# Tuning a minibinder against a Terriglobales replication-relaxation protein

Our target is a replication-relaxation protein from Terriglobales, or possibly one domain of it.

Here is the target sequence: MRYRKGCIAISDEYDLPVLLHIRNTRAITLNQLYRLLATEKSGIARRSVHWRLTRLEQAGLVLRITSSQFFRQPIFRITPLGLSYLEMRGHTLISLPSTGRQILNETQVFHALELVEIRLALRESGLLQTWQTELELASRNLVFYGGAAKDYDAFITLQTEEGAWQLALEYERTVKGSARYSDIRAVLNGDKTADAVLYLTSSHDVSHVLAIEMRGVKKTIGVALSEDFRRDLLRTPVLNIGAGHAVTSFREFLHAAPRATKATDREFLSAL

And here is the minibinder we start from: MKRSSSEEEFRRRRKALFQIIEALYFLYKGYKKNGSFSKKQIKALKTLRRQFFRQLKYFKRNGYSPSDFFFFFFR

This is the structural model for those sequences.
Amino acid sequence: MRYRKGCIAISDEYDLPVLLHIRNTRAITLNQLYRLLATEKSGIARRSVHWRLTRLEQAGLVLRITSSQFFRQPIFRITPLGLSYLEMRGHTLISLPSTGRQILNETQVFHALELVEIRLALRESGLLQTWQTELELASRNLVFYGGAAKDYDAFITLQTEEGAWQLALEYERTVKGSARYSDIRAVLNGDKTADAVLYLTSSHDVSHVLAIEMRGVKKTIGVALSEDFRRDLLRTPVLNIGAGHAVTSFREFLHAAPRATKATDREFLSAL
Amino acid sequence: MKRSSSEEEFRRRRKALFQIIEALYFLYKGYKKNGSFSKKQIKALKTLRRQFFRQLKYFKRNGYSPSDFFFFFFR
């Protein structure tokens, strides 16, 4: 049975989760979206997700990017119409309104896709309890009354056998200028929303610069290669900048981070 | 045109309206403290205002009282 031409019936049960994932990740592949949905609901078929994306594309709610010198597989992004649809259903992000600009260059797409891979590695291993995306954090931080707040790439809660742990994630692909790091250190020191930050990097060169530039930051700061983290998870070697540049497993790094008692306060302000 | 009146949609929109009201309240408190809004905060206010009235329209169309939305301002 086909929907009428120009009139697509959108299911709140099935289409809202798809649209929310596409919006919140900024850019995502079919495979990544399928994997996210499969961890949330058993029995989801890949071709069902593909069919649903095709319908959402035909309705103008998502945009498929199939031909690019820089991407090996189709990339999906939400459209202004898709954002407006979500807003009408009570799903507003003030950091990404339907009337705002939605420009994402190739570097930002690669950054977004890697964050989804990190999320999936944690989710598929059973460690990930919650993942708040950068857009969700930015929305909350616009109304944050309690002081300075940094828009991290993600804020996560991990569940291990020892308990629940909260930390911010940053993914760094390239080295920044000296003055930029001075600003970053000031923002990190002033930030009231995270006590521990894990920097995931594209290369040893970026890791080494972070190890130097993040000295003296008054937070628990860990550095690890993104590739190692996706593969090794809790066994990943993490450089703890504040502990004399000690290298420990990520499991041991987590024990230096605060427990998840602050998640309740964040959830009160989250959803915008 | 008839909108689904499913209980789940009502709960989601009520939660969204409450969050919009709380966001506006916190922005107001920040304004009182700082004396100004940033450019990003001004854009957020415009978005929150637009979405407030959009959700209010849903509740009015479905027979809900406006007074149910303002109860929390008087605590």
């Amino acid at each position: 049975m086909r929907y009428r031409k120009g009139c697509i019936a959108i299911s709140d049960e099935y289409d809202l989760p798809v649209l929310l994932h596409i919006r919140n990740t900024r850019a995502i592949t079919l495979n990544q979206l399928y994997r996210l949905l499969a961890t949330e609901k058993s029995g989801i078929a890949r071709r069902s997700v593909h069919w649903r994306l095709t319908r959402l594309e035909q309705a103008g709610l998502v945009l498929r990017i199939t031909s690019s010198q820089f991407f090996r597989q189709p990339i999906f992004r939400i459209t202004p119409l898709g954002l407006s649809y979500l807003e009408m259903r009570g799903h507003t992000l003030i950091s990404l309104p339907s009337t705002g600009r939605q420009i994402l260059n190739e570097t930002q797409v690669f950054h977004a896709l890697e964050l989804v891979e990190i999320r999936l590695a944690l989710r598929e291993s059973g460690l990930l309890q919650t993942w708040q995306t950068e857009l969700e954090l930015a929305s909350r931080n616009l109304v944050f009354y309690g002081g300075a707040a940094k828009d991290y790439d993600a804020f996560i809660t991990l569940q291990t056998e020892e308990g629940a742990w909260q930390l911010a994630l940053e993914y760094e692909r390239t080295v920044k200028g000296s003055a930029r790091y001075s600003d970053i250190r000031a923002v990190l020191n002033g930030d009231k929303t995270a006590d521990a930050v894990l920097y995931l990097t594209s290369s040893h060169d970026v890791s080494h610069v972070l190890a130097i530039e993040m000295r003296g930051v008054k937070k628990t700061i860990g550095v690890a290669l993104s590739e190692d983290f996706r593969r090794d998870l809790l066994r990943t070697p993490v450089l703890n900048i504040g502990a004399g540049h000690a290298v420990t497993s990520f499991r041991e790094f987590l024990h230096a981070a605060p427990r998840a008692t602050k998640a309740t306060d964040r959830e009160f302000l989250s959803a915008l | 045109m008839k909108r689904s009146s499913s209980e789940e949609e009502f709960r989601r929109r009520r939660k969204a309206l409450f969050q919009i009201i709380e966001a506006l309240y916190f922005l107001y408190k920040g304004y009182k403290k700082n004396g100004s809004f940033s450019k990003k905060q001004i854009k957020a206010l415009k978005t929150l205002r637009r979405q407030f009235f959009r959700q209010l329209k849903y509740f009015k169309r479905n027979g809900y009282s406006p007074s149910d939305f303002f109860f929390f301002f008087f605590r």

Every structure we discuss, and every verdict on whether binding rises, falls or holds, comes from computation rather than measurement.

## Trial 1: K29L

Where K29L is made, this binder's predicted affinity is preserved. K29, in the binder's first helix, rests against target Y145, and leucine does the same. Binder F26 also picks up target V143. Both lysine and leucine can offer a hydrocarbon surface to a tyrosine ring, so the charge seems dispensable here. We stay with the starting design.

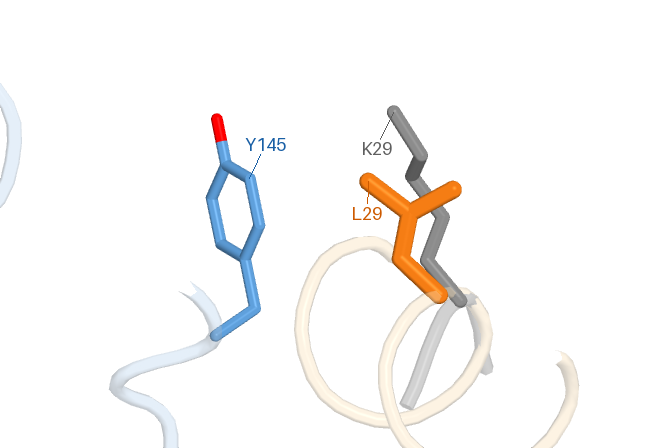
K29L beside target Y145, with the old side chain in gray, the new one in orange and target residues in blue. Here and below, any dashes link polar atoms that lie close in one sampled model; the text counts only contacts that most of the models share.

## Trial 2: L27A, K40R and R54A

For the variant with L27A, K40R and R54A, we'd expect weaker binding than for the best design so far. Beforehand, binder L27 in the first helix leans on target V143. In the second helix, K40 grazes target L142, while R54 forms a salt bridge with target E87 and lies against target M88.

The mutant cannot be placed on the target with confidence, so we have no new contacts to read. The alanines plausibly remove useful packing from both helices, but we can't single out a culprit. We keep none of these mutations.

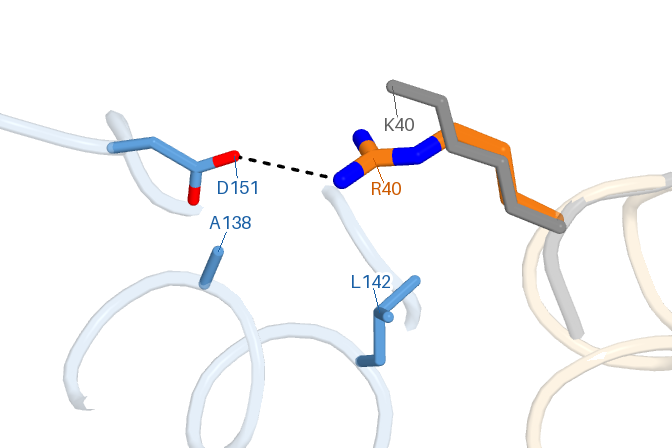
K40R with target A138, L142 and D151.

## Trial 3: R12H, K29L and R54I

Our model estimates that R12H, K29L and R54I together boost binding. In the first helix, binder R12 has a salt bridge to target D12, a hydrogen bond to the backbone of target R89, and packing against R89 and H91. Histidine trades this for a close fit against the target's G90 and H91, hydrogen bonding to the G90 backbone and to H91. Binder L29 again sits on target Y145.

In the second helix, I54 gives up the salt bridge to target E87 but stays against target M88, a natural partner for a hydrophobic side chain. Binder Q51 and Q55 add hydrogen bonds to target T92 and the M88 backbone, respectively.

Notice that the design improves despite losing salt bridges. K29L made little difference alone, which points toward the other mutations, though we can't separate them. All three carry forward into the new best design so far.

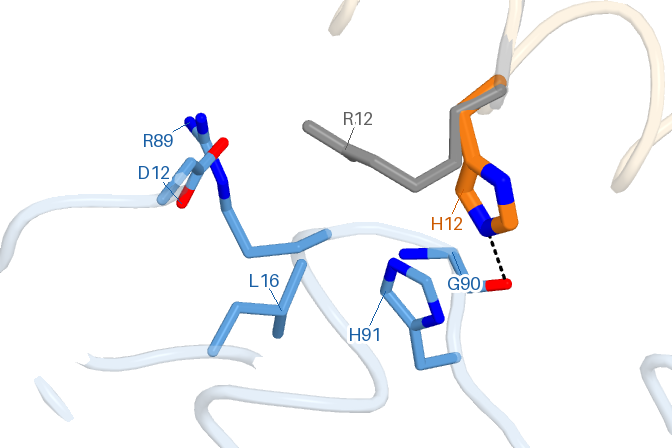
R12H with target D12, R89, G90 and H91.

## Trial 4: R13I, E22L, L27I and R50K

The combination of R13I, E22L, L27I and R50K is predicted to be strongly unfavorable for binding. Binder R13 hydrogen bonds to the backbone of target M88, which an isoleucine side chain cannot do, and I13 has no lasting contact. Further along the first helix, L22 keeps target F268 but loses L269, and I27 only skims target L142 and V143, where leucine sat against V143.

In the second helix, K50 keeps its positive charge, yet it leaves the salt bridge with target E87 and lies against target T99. The binder shifts, and its H12 comes away from target G90. These losses may well add up, and we drop the whole set.

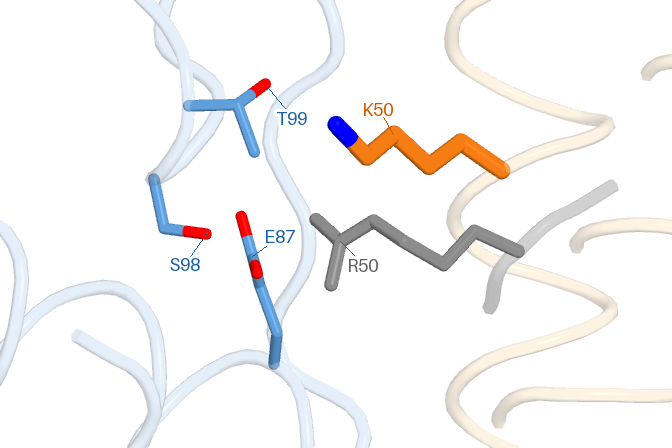
R50K with target E87, S98 and T99.

## Trial 5: R13N, Q19Y, E22Y and I54L

With R13N, Q19Y, E22Y and I54L, the computed affinity slips. Binder N13 keeps the hydrogen bond to the target's M88 backbone and adds one to target R89, so locally it looks reasonable. But position 19 moves from target A271 and L272 to F144, Y22 only brushes target F268, and L54 loosens its hold on target M88.

The binder settles differently, and its F26 and L29 both leave target Y145. The bulky tyrosines may be steering the first helix off its seat, although neither is tested alone. The trial 3 design remains our reference.

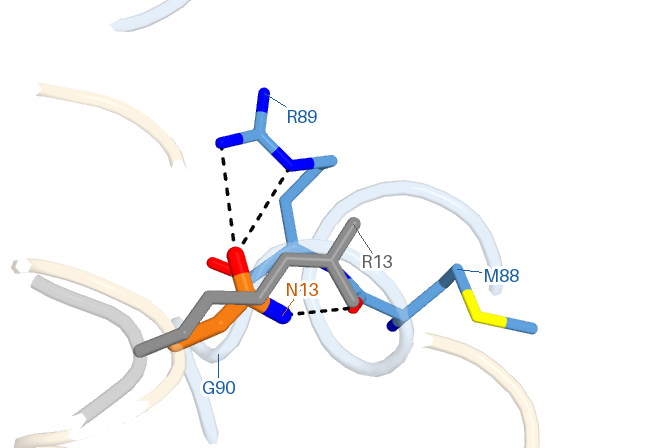
R13N with target M88, R89 and G90.

## Trial 6: G30I

For the G30I variant, we'd expect binding to be stronger than for the best design so far. Glycine, with no side chain, hardly reaches target Y145 from the binder's first helix. Isoleucine fits against both V143 and Y145 of the target. Binder F26 gains target V143 and binder K33 gains target Y145, although binder K40 loses target L142.

Here a lone mutation earns the credit. It probably fills an empty space beside a hydrophobic patch, and replacing glycine may also steady the helix. We carry G30I forward.

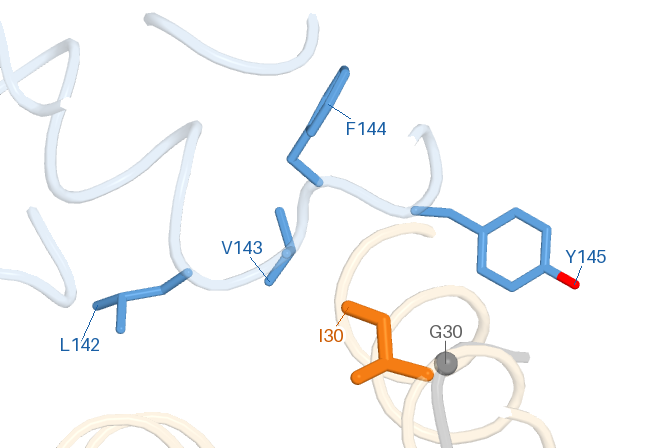
G30I with target L142, V143, F144 and Y145.

## Trial 7: T47S

Our model estimates that T47S sharply diminishes binding. Binder T47, in the second helix, nestles against target I94 and P97. Serine lacks threonine's methyl group and makes only glancing contact with target L93 and I94. Over on the first helix, H12 loses its hydrogen bond and packing with target G90.

In this particular design, then, the methyl may help seat the binder, though such a small local change doesn't fully explain so large a drop. We keep threonine.

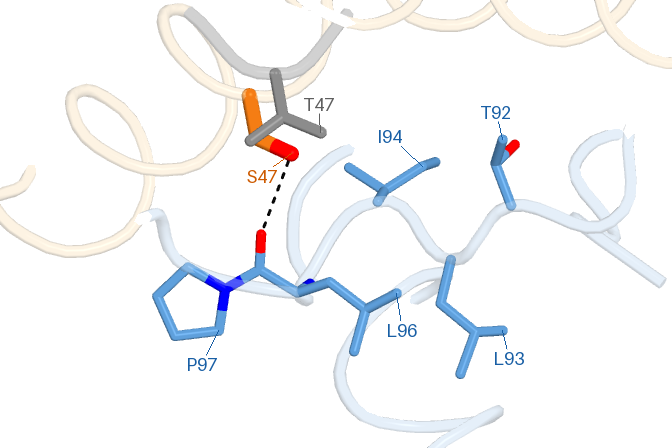
T47S with target L93, I94 and P97.

## Trial 8: Q41R

Q41R is predicted to be neutral for binding. Binder Q41, in the second helix, hydrogen bonds to the backbone of target L142. Arginine preserves that bond and adds some packing against the same residue, with no apparent benefit. Either hydrogen bond donor seems to serve, and we stay with the trial 6 design.

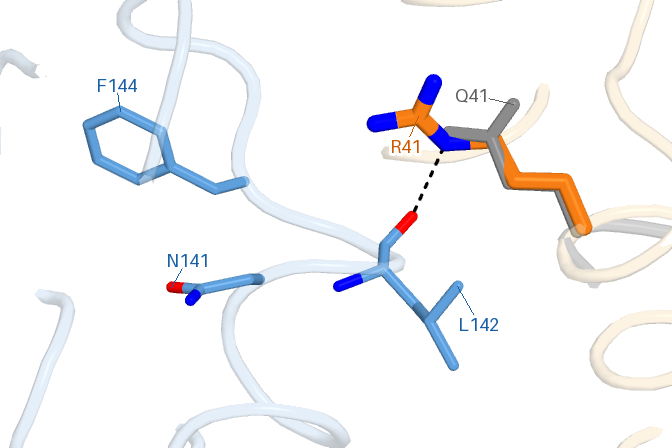
Q41R with target N141, L142 and F144.

## Trial 9: S5F, R13M and A23R

Where S5F, R13M and A23R are made together, predicted affinity falls. All lie in the binder's first helix. S5 only grazes target D12, and phenylalanine finds no stable partner. M13 loses arginine's contacts with target M88 and R89.

Position 23 actually gains contacts: alanine rests on target V143, while arginine also reaches target I94 and hydrogen bonds to the target's T92 backbone. But the binder moves, and its H12 leaves target G90. The long arginine may crowd the interface, or the lost anchor at 13 may matter more. We keep none of them.

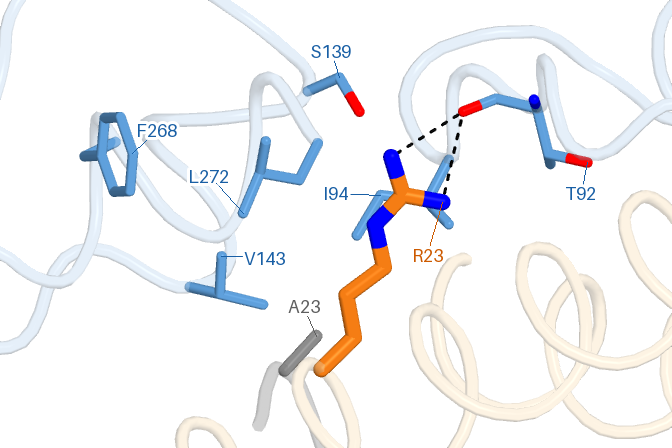
A23R with target T92, I94 and V143.

## Trial 10: Q19R

For Q19R on its own, we'd expect weaker binding than for the best design so far. Binder Q19 lies against A271 and L272 at the end of the target chain, whereas arginine meets target L269. The binder shifts, and even its second helix is affected: T47 loses target P97, and Q55 loses its hydrogen bond to the target's M88 backbone. A larger, charged side chain seems a poor match for this nonpolar surface, so glutamine stays.

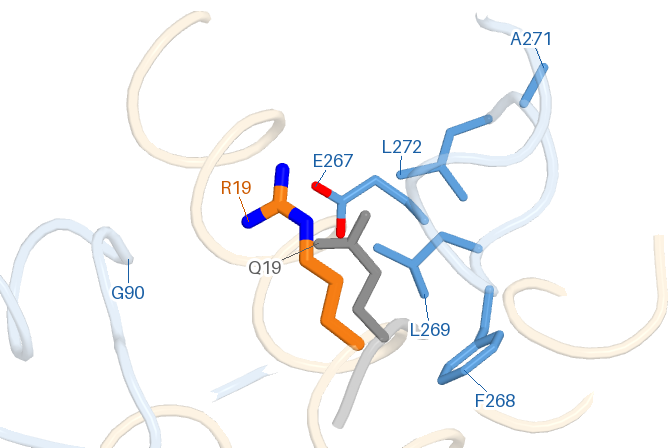
Q19R with target F268, L269, A271 and L272.

## Trial 11: K15Y, Q19R, E22I and T47M

Our model estimates that K15Y, Q19R, E22I and T47M collectively diminish binding. Binder position 15 has no persistent contact before or after. R19 now rests on target F268 and L272, and I22 meets target L269, where glutamate only brushed F268. M47 keeps target I94 and P97 and extends to target E87 and T92.

So a broader footprint doesn't guarantee a better design. Q19R is unfavorable alone and may be responsible again, leaving the methionine's worth unknown. We set this variant aside.

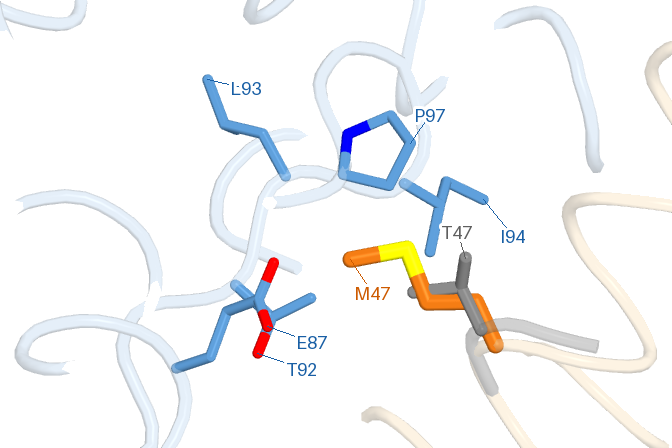
T47M with target E87, T92, I94 and P97.

## Trial 12: K43S

K43S is computed to be neutral for binding. Binder K43, in the second helix, has no consistent target contact, and serine only just reaches target P97. At the rim of the interface, there seems to be little to gain or lose. We continue from the trial 6 design.

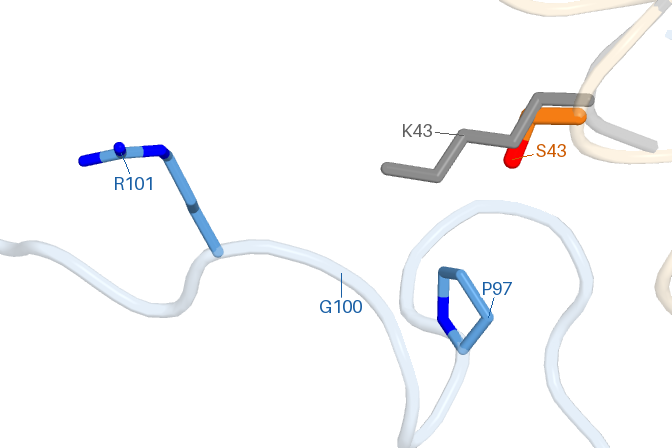
K43S with target P97, G100 and R101.

## Trial 13: F26N, Q41R, F59L and R61K

With F26N, Q41R, F59L and R61K, this binder's predicted affinity climbs. Binder F26 spans target V143, Y145 and F268. The smaller asparagine gives up the aromatic partners, stays against V143 and hydrogen bonds to its backbone. Binder R41 maintains the bond to the target's L142 backbone, while positions 59 and 61 have no steady contact either way. Binder T47 lets go of target P97.

Since Q41R was neutral alone, the new bond from N26 is an attractive explanation, but indirect effects of the other mutations remain possible. All four carry forward.

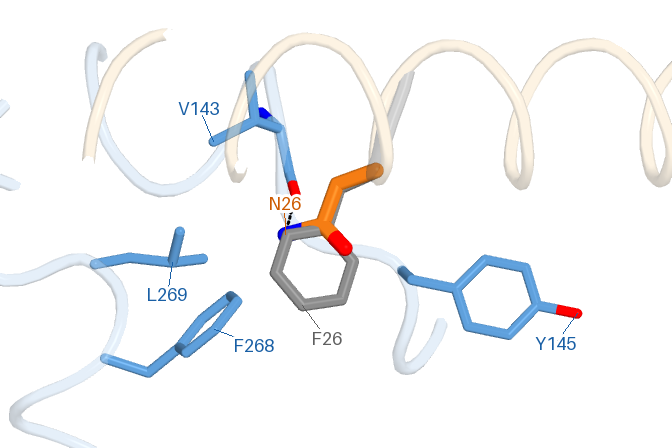
F26N with target V143, Y145 and F268.

## Trial 14: F18L, I42K and T47S

For the variant with F18L, I42K and T47S, we'd expect binding on par with the best design so far. Binder positions 18 and 42 have no regular target contact before or after. At 47, packing against target I94 gives way to light contact with target E87, I94 and P97, and binder I30 loses target F144.

Remember how costly T47S looks in trial 7. Here threonine has already lost target P97, so there may be less to lose, or the accompanying mutations may compensate. We don't adopt these changes.

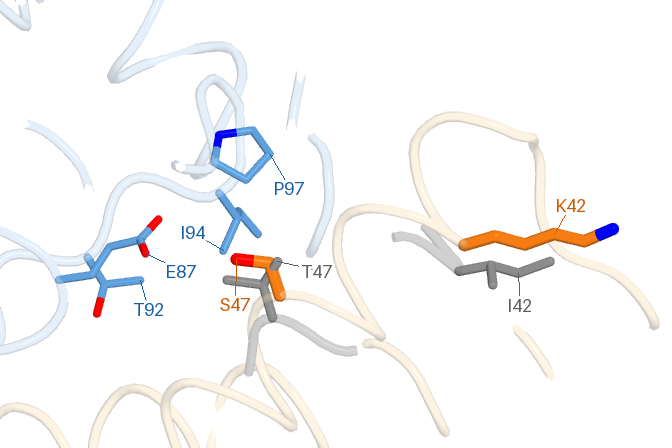
T47S, from the variant that also carries I42K, with target E87, T92, I94 and P97.

## What this target wants

The best design overall comes from trial 13 and carries R12H, F26N, K29L, G30I, Q41R, R54I, F59L and R61K. It is predicted to bind far better than the starting design, with a confidently modelled interface.

Here is its sequence: MKRSSSEEEFRHRRKALFQIIEALYNLYLIYKKNGSFSKKRIKALKTLRRQFFIQLKYLKKNGYSPSDFFFFFFR

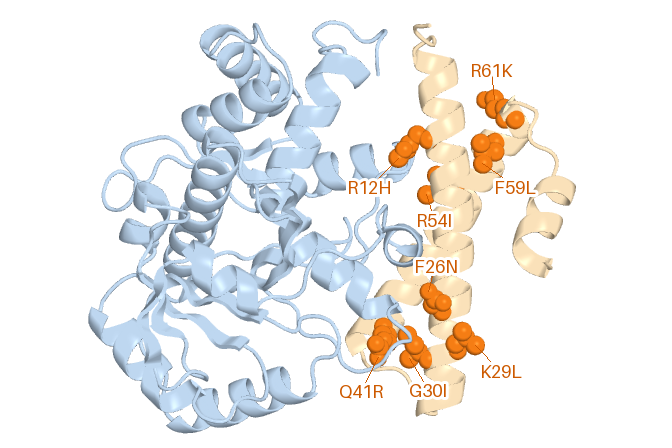
The whole final complex, with the target in pale blue, the binder in pale orange and side chains that differ from the start as orange spheres.

Around the target's L142 to Y145 stretch, the predictions favor hydrophobic packing combined with hydrogen bonds to the backbone. Isoleucine at binder position 30 has the clearest support, with leucines at 27 and 29 alongside. Asparagine at 26 and either glutamine or arginine at 41 supply the hydrogen bonds.

Along the target's E87 to I94 stretch, the favored binder has histidine at 12 and hydrogen bond donors at 13, 51 and 55. It keeps R50 for the salt bridge to target E87, places I54 on target M88, and covers target I94 with A44, T47 and L48. Much of this evidence comes from grouped mutations or retained contacts, so it is less certain.

The predictions argue against arginine at binder position 19 and, more tentatively, against nonpolar replacements at 13. Serine at 47 is risky, depending on the surrounding sequence. Finally, they suggest caution with added bulk that shifts the binder, since a contact gained on one helix can come with losses on the other.